A nanobody against a YciI-like protein from Salegentibacter

The surface this nanobody covers runs across helices, loops and an exposed strand of a YciI-like protein from Salegentibacter. Structures and outcomes here are all computed, so they forecast binding without measuring it.

Target sequence: MNYFILKYSLIPTYMEERGKYRDEHLKLAKDYAERGLLVIGGALADPADEAILVFKTESEKEVAEFARKDPYVQNGLIAKTEIRKWNVVIGNCFEG

Starting nanobody: QVQLQESGGGLVQAGGSLRLSCAASGITSSGPRWAWYRQTPGKQRERIAIINLEGKIRYVDSVKGRFTISRDDAKNTMYLQMNSLIPEDTAVYYCNLLHFGERRSDGFWGRGTQVTVSS

Here is the predicted structure of the unmutated complex.
Amino acid sequence: MNYFILKYSLIPTYMEERGKYRDEHLKLAKDYAERGLLVIGGALADPADEAILVFKTESEKEVAEFARKDPYVQNGLIAKTEIRKWNVVIGNCFEG
Amino acid sequence: QVQLQESGGGLVQAGGSLRLSCAASGITSSGPRWAWYRQTPGKQRERIAIINLEGKIRYVDSVKGRFTISRDDAKNTMYLQMNSLIPEDTAVYYCNLLHFGERRSDGFWGRGTQVTVSS
Repeated sequence: MNYFILKYSLIPTYMEERGKYRDEHLKLAKDYAERGLLVIGGALADPADEAILVFKTESEKEVAEFARKDPYVQNGLIAKTEIRKWNVVIGNCFEG
Repeated sequence: QVQLQESGGGLVQAGGSLRLSCAASGITSSGPRWAWYRQTPGKQRERIAIINLEGKIRYVDSVKGRFTISRDDAKNTMYLQMNSLIPEDTAVYYCNLLHFGERRSDGFWGRGTQVTVSS
């Protein structure tokens, strides 16, 4: 199991448009969280121009599949995505 | 590098029709997300139609029933059939594509094509 960061670049009207897709988005995110794959996620504030999602998966393929399935991505609320492997060293959610 | 080129814009009288095309080059994976945007001077670019990677289509209310988005995957080309045009449809129309790579997806934009609807 490895840690990955999925970064979303949000469109300028993200906060105004997300309501249409929010239930489906949260259903996907909660499914991944309950399976132990999505560790933590959320949008940045002031401005809300990026979202950061941290995954614990065997490969980046599971992270890429989340992004491809995400109603936010499919419906044009996300301008681009990026997946980076994260060498985690320290933190309360890390069990070494 | 993905490149997008719109064509088919021009001047048309109200009630008329136009068909826009967007040809993509440099696509290395199947199933991009396609979208049409438009922009009038002084306003934000508006997303008016989208096809997702599964082929599901959405429109904004102002064009629903008049505009039809489609794609031809073999030609890497998206289309917008615009019928029953009204002067409020006058705008620069932009092609937008989200290209899915292994570790990132990136958005690309065409240069735009002017559509002018005269009364």

Residues are numbered sequentially along each chain, without an antibody numbering scheme. At the start, the nanobody's CDR3 loop makes backbone hydrogen bonds to the target's Ala79, Thr81 and Ile83. CDR2 lies against the target's Arg68, Gln74 and Asn75, and framework Arg47 forms a salt bridge with the target's Glu17. Each step makes two changes to the running best, initially this design, and is compared with it. Every changed residue belongs to the nanobody.

Should Asn52 to Thr with Glu102 to Met be avoided? Yes, predicted binding drops sharply. Asn52 in CDR2 hydrogen-bonds to the target's Gln74, while Glu102 in CDR3 only grazes the target's Ala64 and Ile83. The shorter threonine may miss that bond, but the variant cannot be placed reliably on the target, so the cause is uncertain.

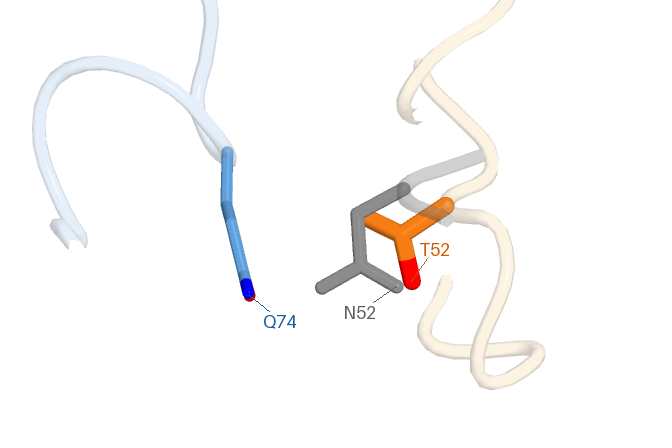
Asn52 to Thr, overlaid on the earlier pose near Gln74, with the old side chain gray, the new one orange and target residues blue. Only one of the repeated predictions is pictured each time, with dashes for its possible hydrogen bonds; the text goes by what most predictions agree on, which may be fewer bonds.

Which way does predicted affinity move with Leu98 to Ile and Asp106 to Glu, both in CDR3? Downward. Both original side chains touch the target lightly. Ile98 now rests on the target's Val73 and Glu106 on its Lys80, but Asn52 loses its hydrogen bond and Arg47 lets go of the target's Gly76. Those losses may outweigh the gains, and the starting design stays.

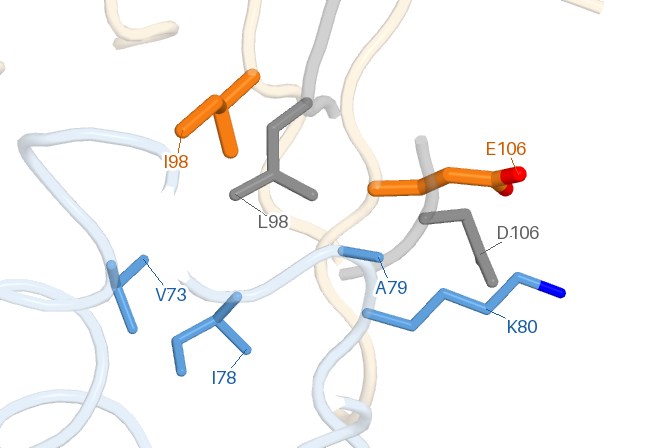
Leu98 to Ile and Asp106 to Glu, with the target's Val73, Ile78, Ala79 and Lys80.

Is binding lost with Gly31 to Asp and Leu98 to Phe? No, the model predicts a gain, and this becomes the running best. Where leucine only brushed the surface, Phe98 presses against the target's Val73, Ala79 and Lys80. Asp31 in CDR1 just reaches the target's Arg68, where glycine made no lasting contact. The larger ring filling a nonpolar gap is the likelier explanation, though the acid may help.

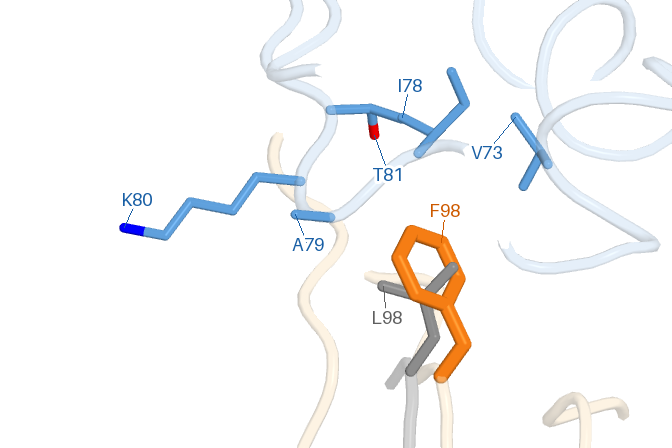
Leu98 to Phe, with the target's Val73 and Ile78 through Thr81.

Should Ser105 to Met with Gly107 to Lys be avoided? Yes, computed binding falls steeply, and no dependable pose emerges. In the running best, both CDR3 residues pair their backbones with the target's strand, Ser105 at Thr81 and Gly107 at Ala79, and the serine hydroxyl also bonds to Thr81. Methionine has no hydroxyl, and two long side chains may crowd this close pairing.

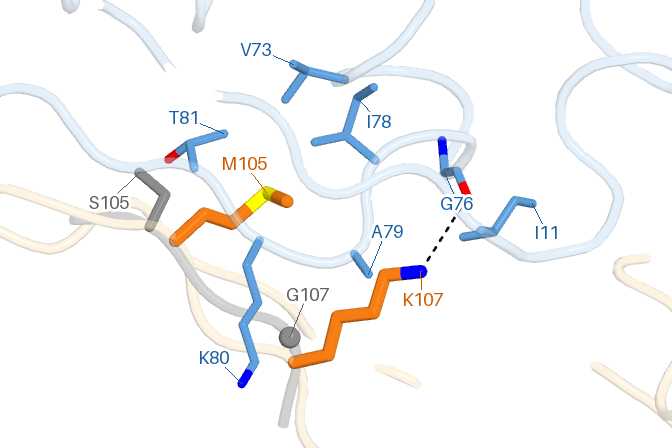
Ser105 to Met and Gly107 to Lys, with target residues including Ala79, Lys80 and Thr81.

Where does predicted affinity go with Arg103 to Asp and Arg104 to Leu? Far downward. These CDR3 arginines form salt bridges in the running best, Arg103 with the target's Glu60 and Arg104 with its Glu82. The variant has no trustworthy pose, but removing both positive charges and adding an acid plausibly turns attraction into repulsion.

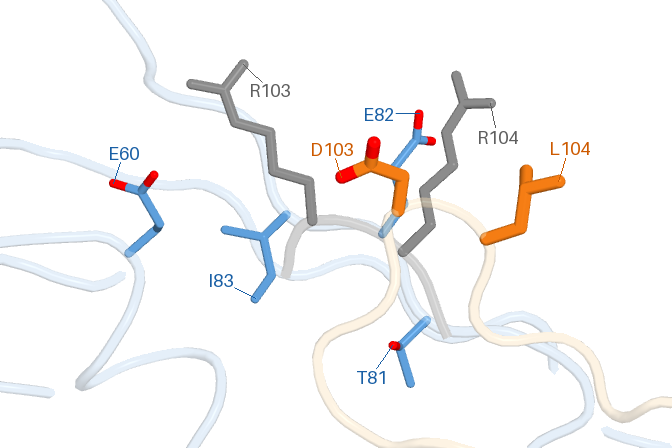
Arg103 to Asp and Arg104 to Leu, overlaid on the earlier pose near the target's Glu60, Thr81, Glu82 and Ile83.

Is binding lost with Phe98 to Asn and Glu102 to His? Yes, it is predicted to decline greatly, leaving the pose uncertain. Histidine removes a negative charge near the target's Glu60, which would seem helpful. Suspicion therefore falls on the small, polar asparagine, which is unlikely to replace the ring's contact with the target's Val73, Ala79 and Lys80.

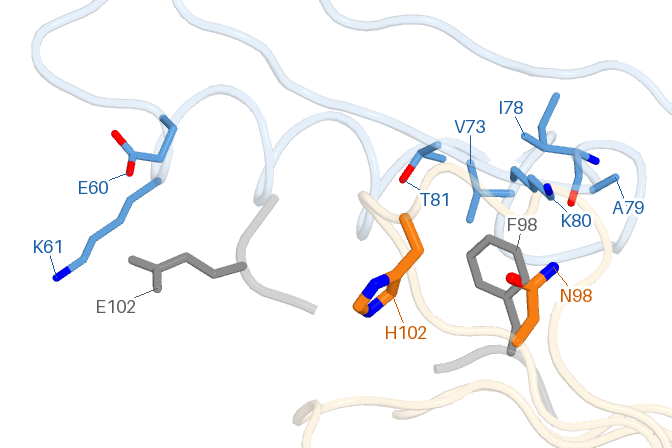
Phe98 to Asn and Glu102 to His, overlaid on the earlier pose near target residues including Glu60, Val73 and Lys80.

Should Asp31 to Phe with Phe98 to Gln be avoided? Yes, modelled binding again drops heavily, with no reliable pose. Asp31 has only a glancing contact with the target's Arg68 to lose. The feature shared with the previous step is a polar amide replacing Phe98, which suggests that the patch around the target's Val73 prefers a hydrophobic partner.

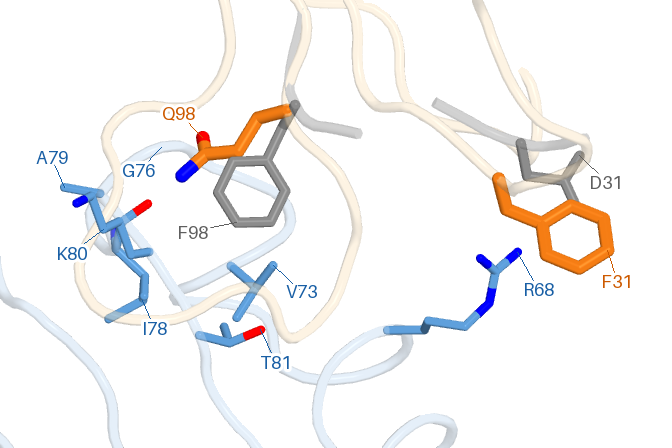
Asp31 to Phe and Phe98 to Gln, overlaid on the earlier pose near target residues including Arg68, Val73 and Ala79.

Which way does predicted affinity move with Glu102 to Arg and Asp106 to Glu? Upward, and both changes carry forward. Glu102 sits near the like charge of the target's Glu60, whereas Arg102 lies against it in a salt bridge. Position 106 contacts the target's Lys80 with either acid, so the charge reversal probably matters more. Leu53 in CDR2 also gains contact with the target's Gln74.

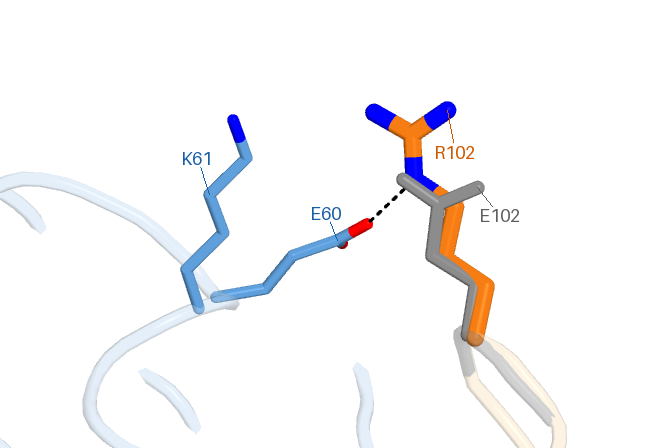
Glu102 to Arg, with the target's Glu60 and Lys61.

Is binding lost with Leu53 to Arg and Arg104 to Tyr? Yes, predicted binding declines. Leu53 rests on the target's Arg68 and Gln74, while Arg53 keeps only Arg68 and brings a like charge close to it. Tyr104 lies against the target's Glu82 but cannot form the salt bridge. Both changes appear to worsen the charge match.

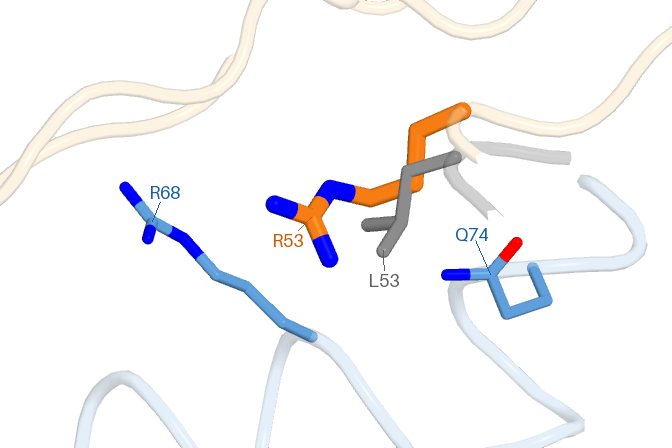
Leu53 to Arg, with the target's Arg68 and Gln74.

Should Ser30 to Asn with Arg33 to Val, both in CDR1, be avoided? No, the pair boosts predicted binding and becomes the running best. Asn30 skims the target's Arg68, which serine did not steadily reach. Val33 gives up arginine's hydrogen bond to the backbone of the target's Val73 and only grazes its Gln74. Meanwhile Asn52 regains its bond to Gln74, and Arg58 settles on the target's Tyr21. The smaller side chain may let CDR2 seat better, though the changed residues' own contacts do not explain the gain.

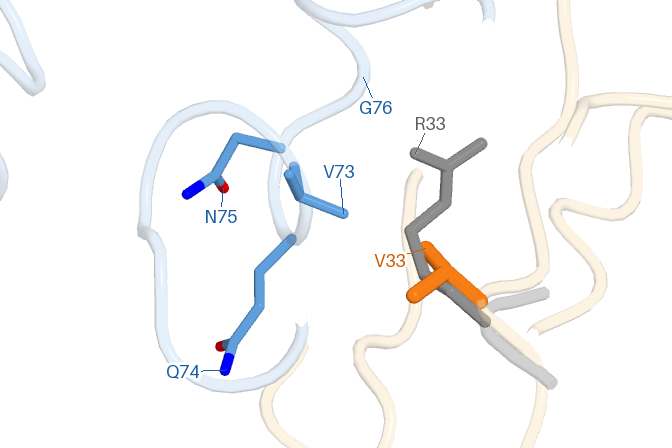
Arg33 to Val, with the target's Val73, Gln74, Asn75 and Gly76.

What does predicted affinity do with Phe100 to Leu and Ser105 to Gly? It goes down. Phe100 in CDR3 spans the target's Arg68 and Val73, but leucine reaches only Arg68. Gly105 keeps the backbone bonds to the target's Thr81 and loses the hydroxyl's bond. Each change removes a contact, so either could be responsible.

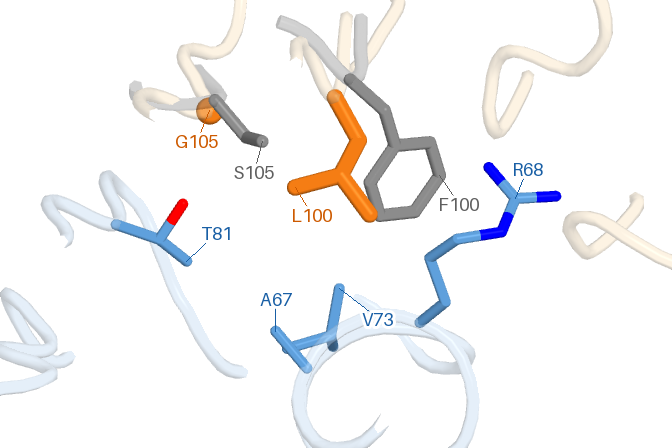
Phe100 to Leu and Ser105 to Gly, with the target's Ala67, Arg68, Val73 and Thr81.

Is binding lost with Asn30 to Lys and Leu53 to Val? No, in the prediction it is about preserved, and the running best stays as it is. Lys30 hardly meets the target's Arg68, just like asparagine. Val53 keeps leucine's contact with Arg68 and also lies against the target's Gln74, so a smaller hydrophobic residue seems adequate here.

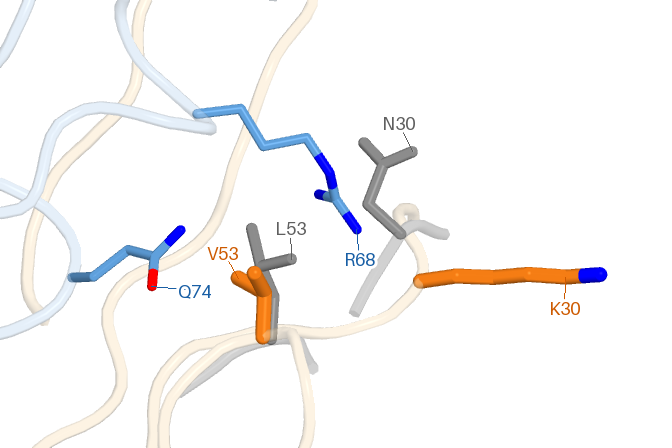
Asn30 to Lys and Leu53 to Val, with the target's Arg68 and Gln74.

Should Arg104 to Asp with Ser105 to Gly be avoided? Yes, computed binding drops. Asp104 carries the same charge as the target's Glu82 and scarcely touches it, where arginine made a salt bridge. Gly105 again holds the target's Thr81 by backbone alone. Backbone pairing apparently does not make up for the missing side-chain bonds.

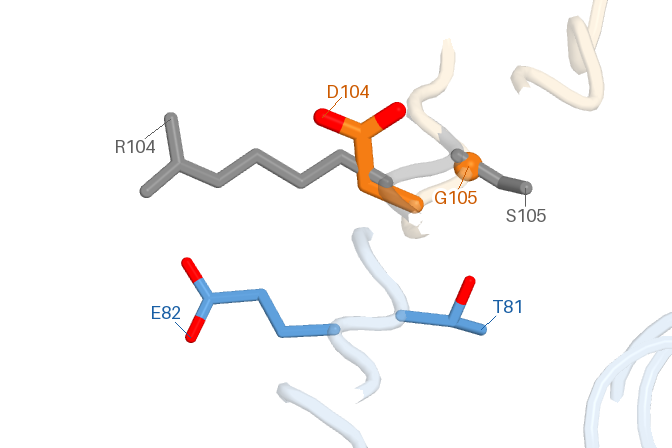
Arg104 to Asp and Ser105 to Gly, with the target's Thr81 and Glu82.

Which way does predicted affinity move with Val33 to Ala and Phe98 to Val? Steeply downward, with no credible pose. Val33 has little contact with the target's Gln74 to give up, whereas Phe98 sits on the target's Val73. Valine is hydrophobic but much shorter than phenylalanine, so position 98 may need reach as well as a nonpolar surface.

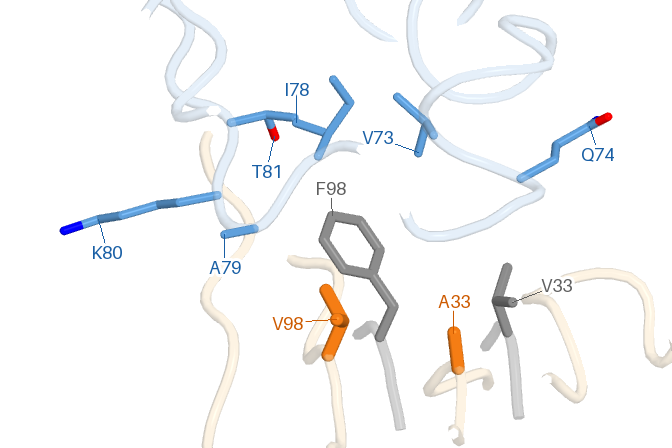
Val33 to Ala and Phe98 to Val, with target residues including Val73, Gln74 and Ala79.

Is binding lost with Phe98 to Ile and Arg103 to Tyr? Yes, the predicted decline is large. Ile98 meets the target's Gly76 instead of Val73. Tyr103 lies on the target's Glu60 and Ala64, but both the salt bridge and the backbone bond to its Ile83 disappear. Asn52 also shifts from the target's Gln74 to Asn75, suggesting that the nanobody slips when these two holds go together.

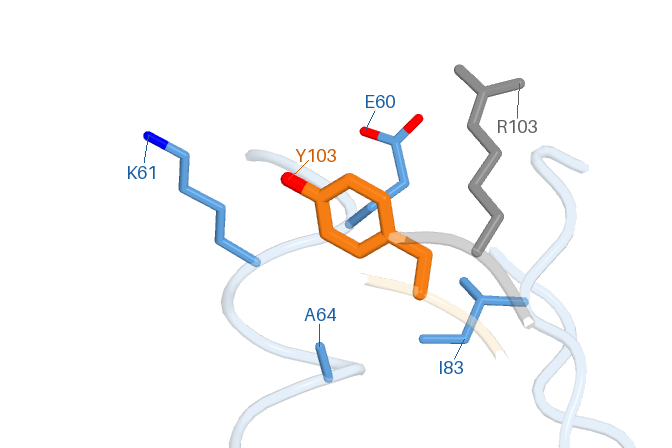
Arg103 to Tyr, with the target's Glu60, Lys61, Ala64 and Ile83.

Should Asn52 to Tyr with Ser105 to Ile be avoided? Yes, predicted binding plunges, and the variant has no settled pose. Two small hydrogen-bonding side chains, facing the target's Gln74 and Thr81 respectively, give way to bulky ones. Crowding at either site is plausible, and branched isoleucine cannot supply serine's hydroxyl.

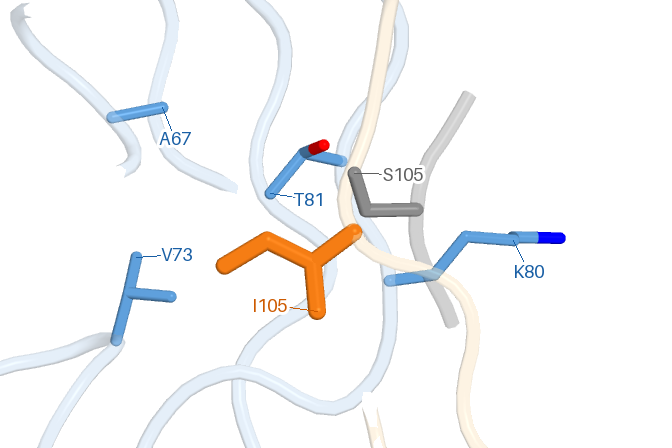
Ser105 to Ile, overlaid on the earlier pose near the target's Ala67, Val73, Lys80 and Thr81.

Where does predicted affinity go with Asn52 to Pro and Gly107 to Thr? Essentially nowhere, so the running best is kept. Pro52 still rests on the target's Gln74, without the hydrogen bond. Thr107 retains the backbone pairing with the target's Ala79 and adds a side-chain bond and close contact there. A loss and a gain may cancel, or both may be minor. In this pairing, at least, neither Asn52 nor Gly107 is indispensable.

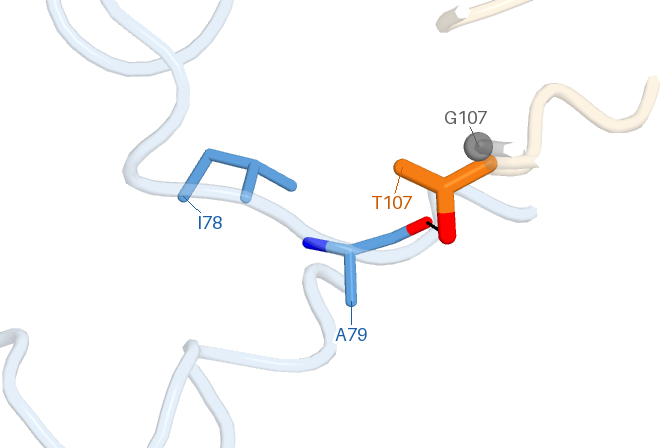
Gly107 to Thr, with the target's Ile78 and Ala79.

Is binding lost with Arg104 to Asn and Ser105 to Met? Yes, modelled binding declines sharply. Asn104 only brushes the target's Thr81 and Glu82, and the salt bridge is gone. Met105 keeps the backbone bonds and reaches the target's Ala64 and Ala67, but lacks the hydroxyl bond to Thr81. The extra nonpolar contact does not compensate, and the bulk may strain the fit.

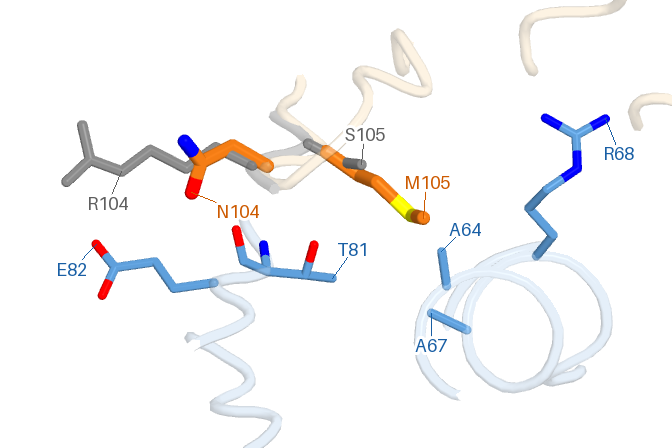
Arg104 to Asn and Ser105 to Met, with the target's Ala64, Ala67, Arg68, Thr81 and Glu82.

Should Phe100 to Ser with Glu106 to Gln be avoided? Yes, predicted binding drops. Ser100 makes no lasting contact where the ring covered the target's Arg68 and Val73. Gln106 still lies along the target's Lys80, so the missing ring is the likelier cause, although the lost negative charge may contribute.

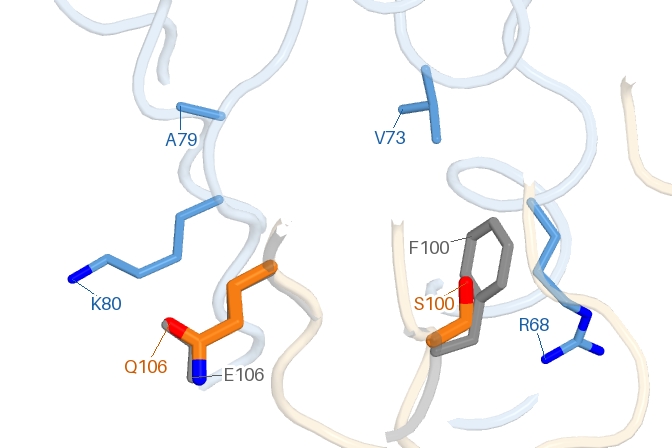
Phe100 to Ser and Glu106 to Gln, with the target's Arg68, Val73, Ala79 and Lys80.

The best design overall carries Ser30 to Asn, Gly31 to Asp, Arg33 to Val, Leu98 to Phe, Glu102 to Arg and Asp106 to Glu. It is predicted to bind far better than the start, and its interface is modelled with confidence.

Final nanobody: QVQLQESGGGLVQAGGSLRLSCAASGITSNDPVWAWYRQTPGKQRERIAIINLEGKIRYVDSVKGRFTISRDDAKNTMYLQMNSLIPEDTAVYYCNLFHFGRRRSEGFWGRGTQVTVSS

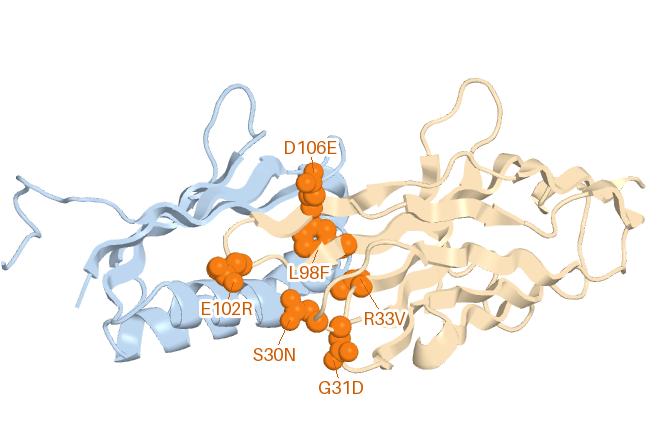
The final complex, with the target pale blue, the nanobody pale orange and side chains that differ from the start as orange spheres.

Because the changes come in pairs, what this target wants is inferred from recurring patterns. The predictions favor a CDR3 that pairs with the target's strand through the backbones of nanobody positions 103, 105 and 107. Serine suits 105, being small and able to bond to the target's Thr81, while 107 can be glycine or, in the pairing tried, threonine. Phenylalanines at 98 and 100 cover the target's Val73 and Arg68. Arginines at 103 and 104 meet the target's Glu60 and Glu82, and glutamate at 106 lies along its Lys80. Arginine also appears preferable to glutamate at 102, though its salt bridge is not among the final model's main contacts.

Outside CDR3, the predictions favor valine over arginine at 33, a compact residue such as asparagine at 52, and leucine or valine at 53. The nanobody's Arg47, Ile50 and Arg58 also contact the target but are untested. The choices to avoid, as modelled, are smaller or polar replacements for either phenylalanine, bulk or glycine at 105, loss of positive charge at 103 or 104, and an arginine at 53 facing the target's Arg68.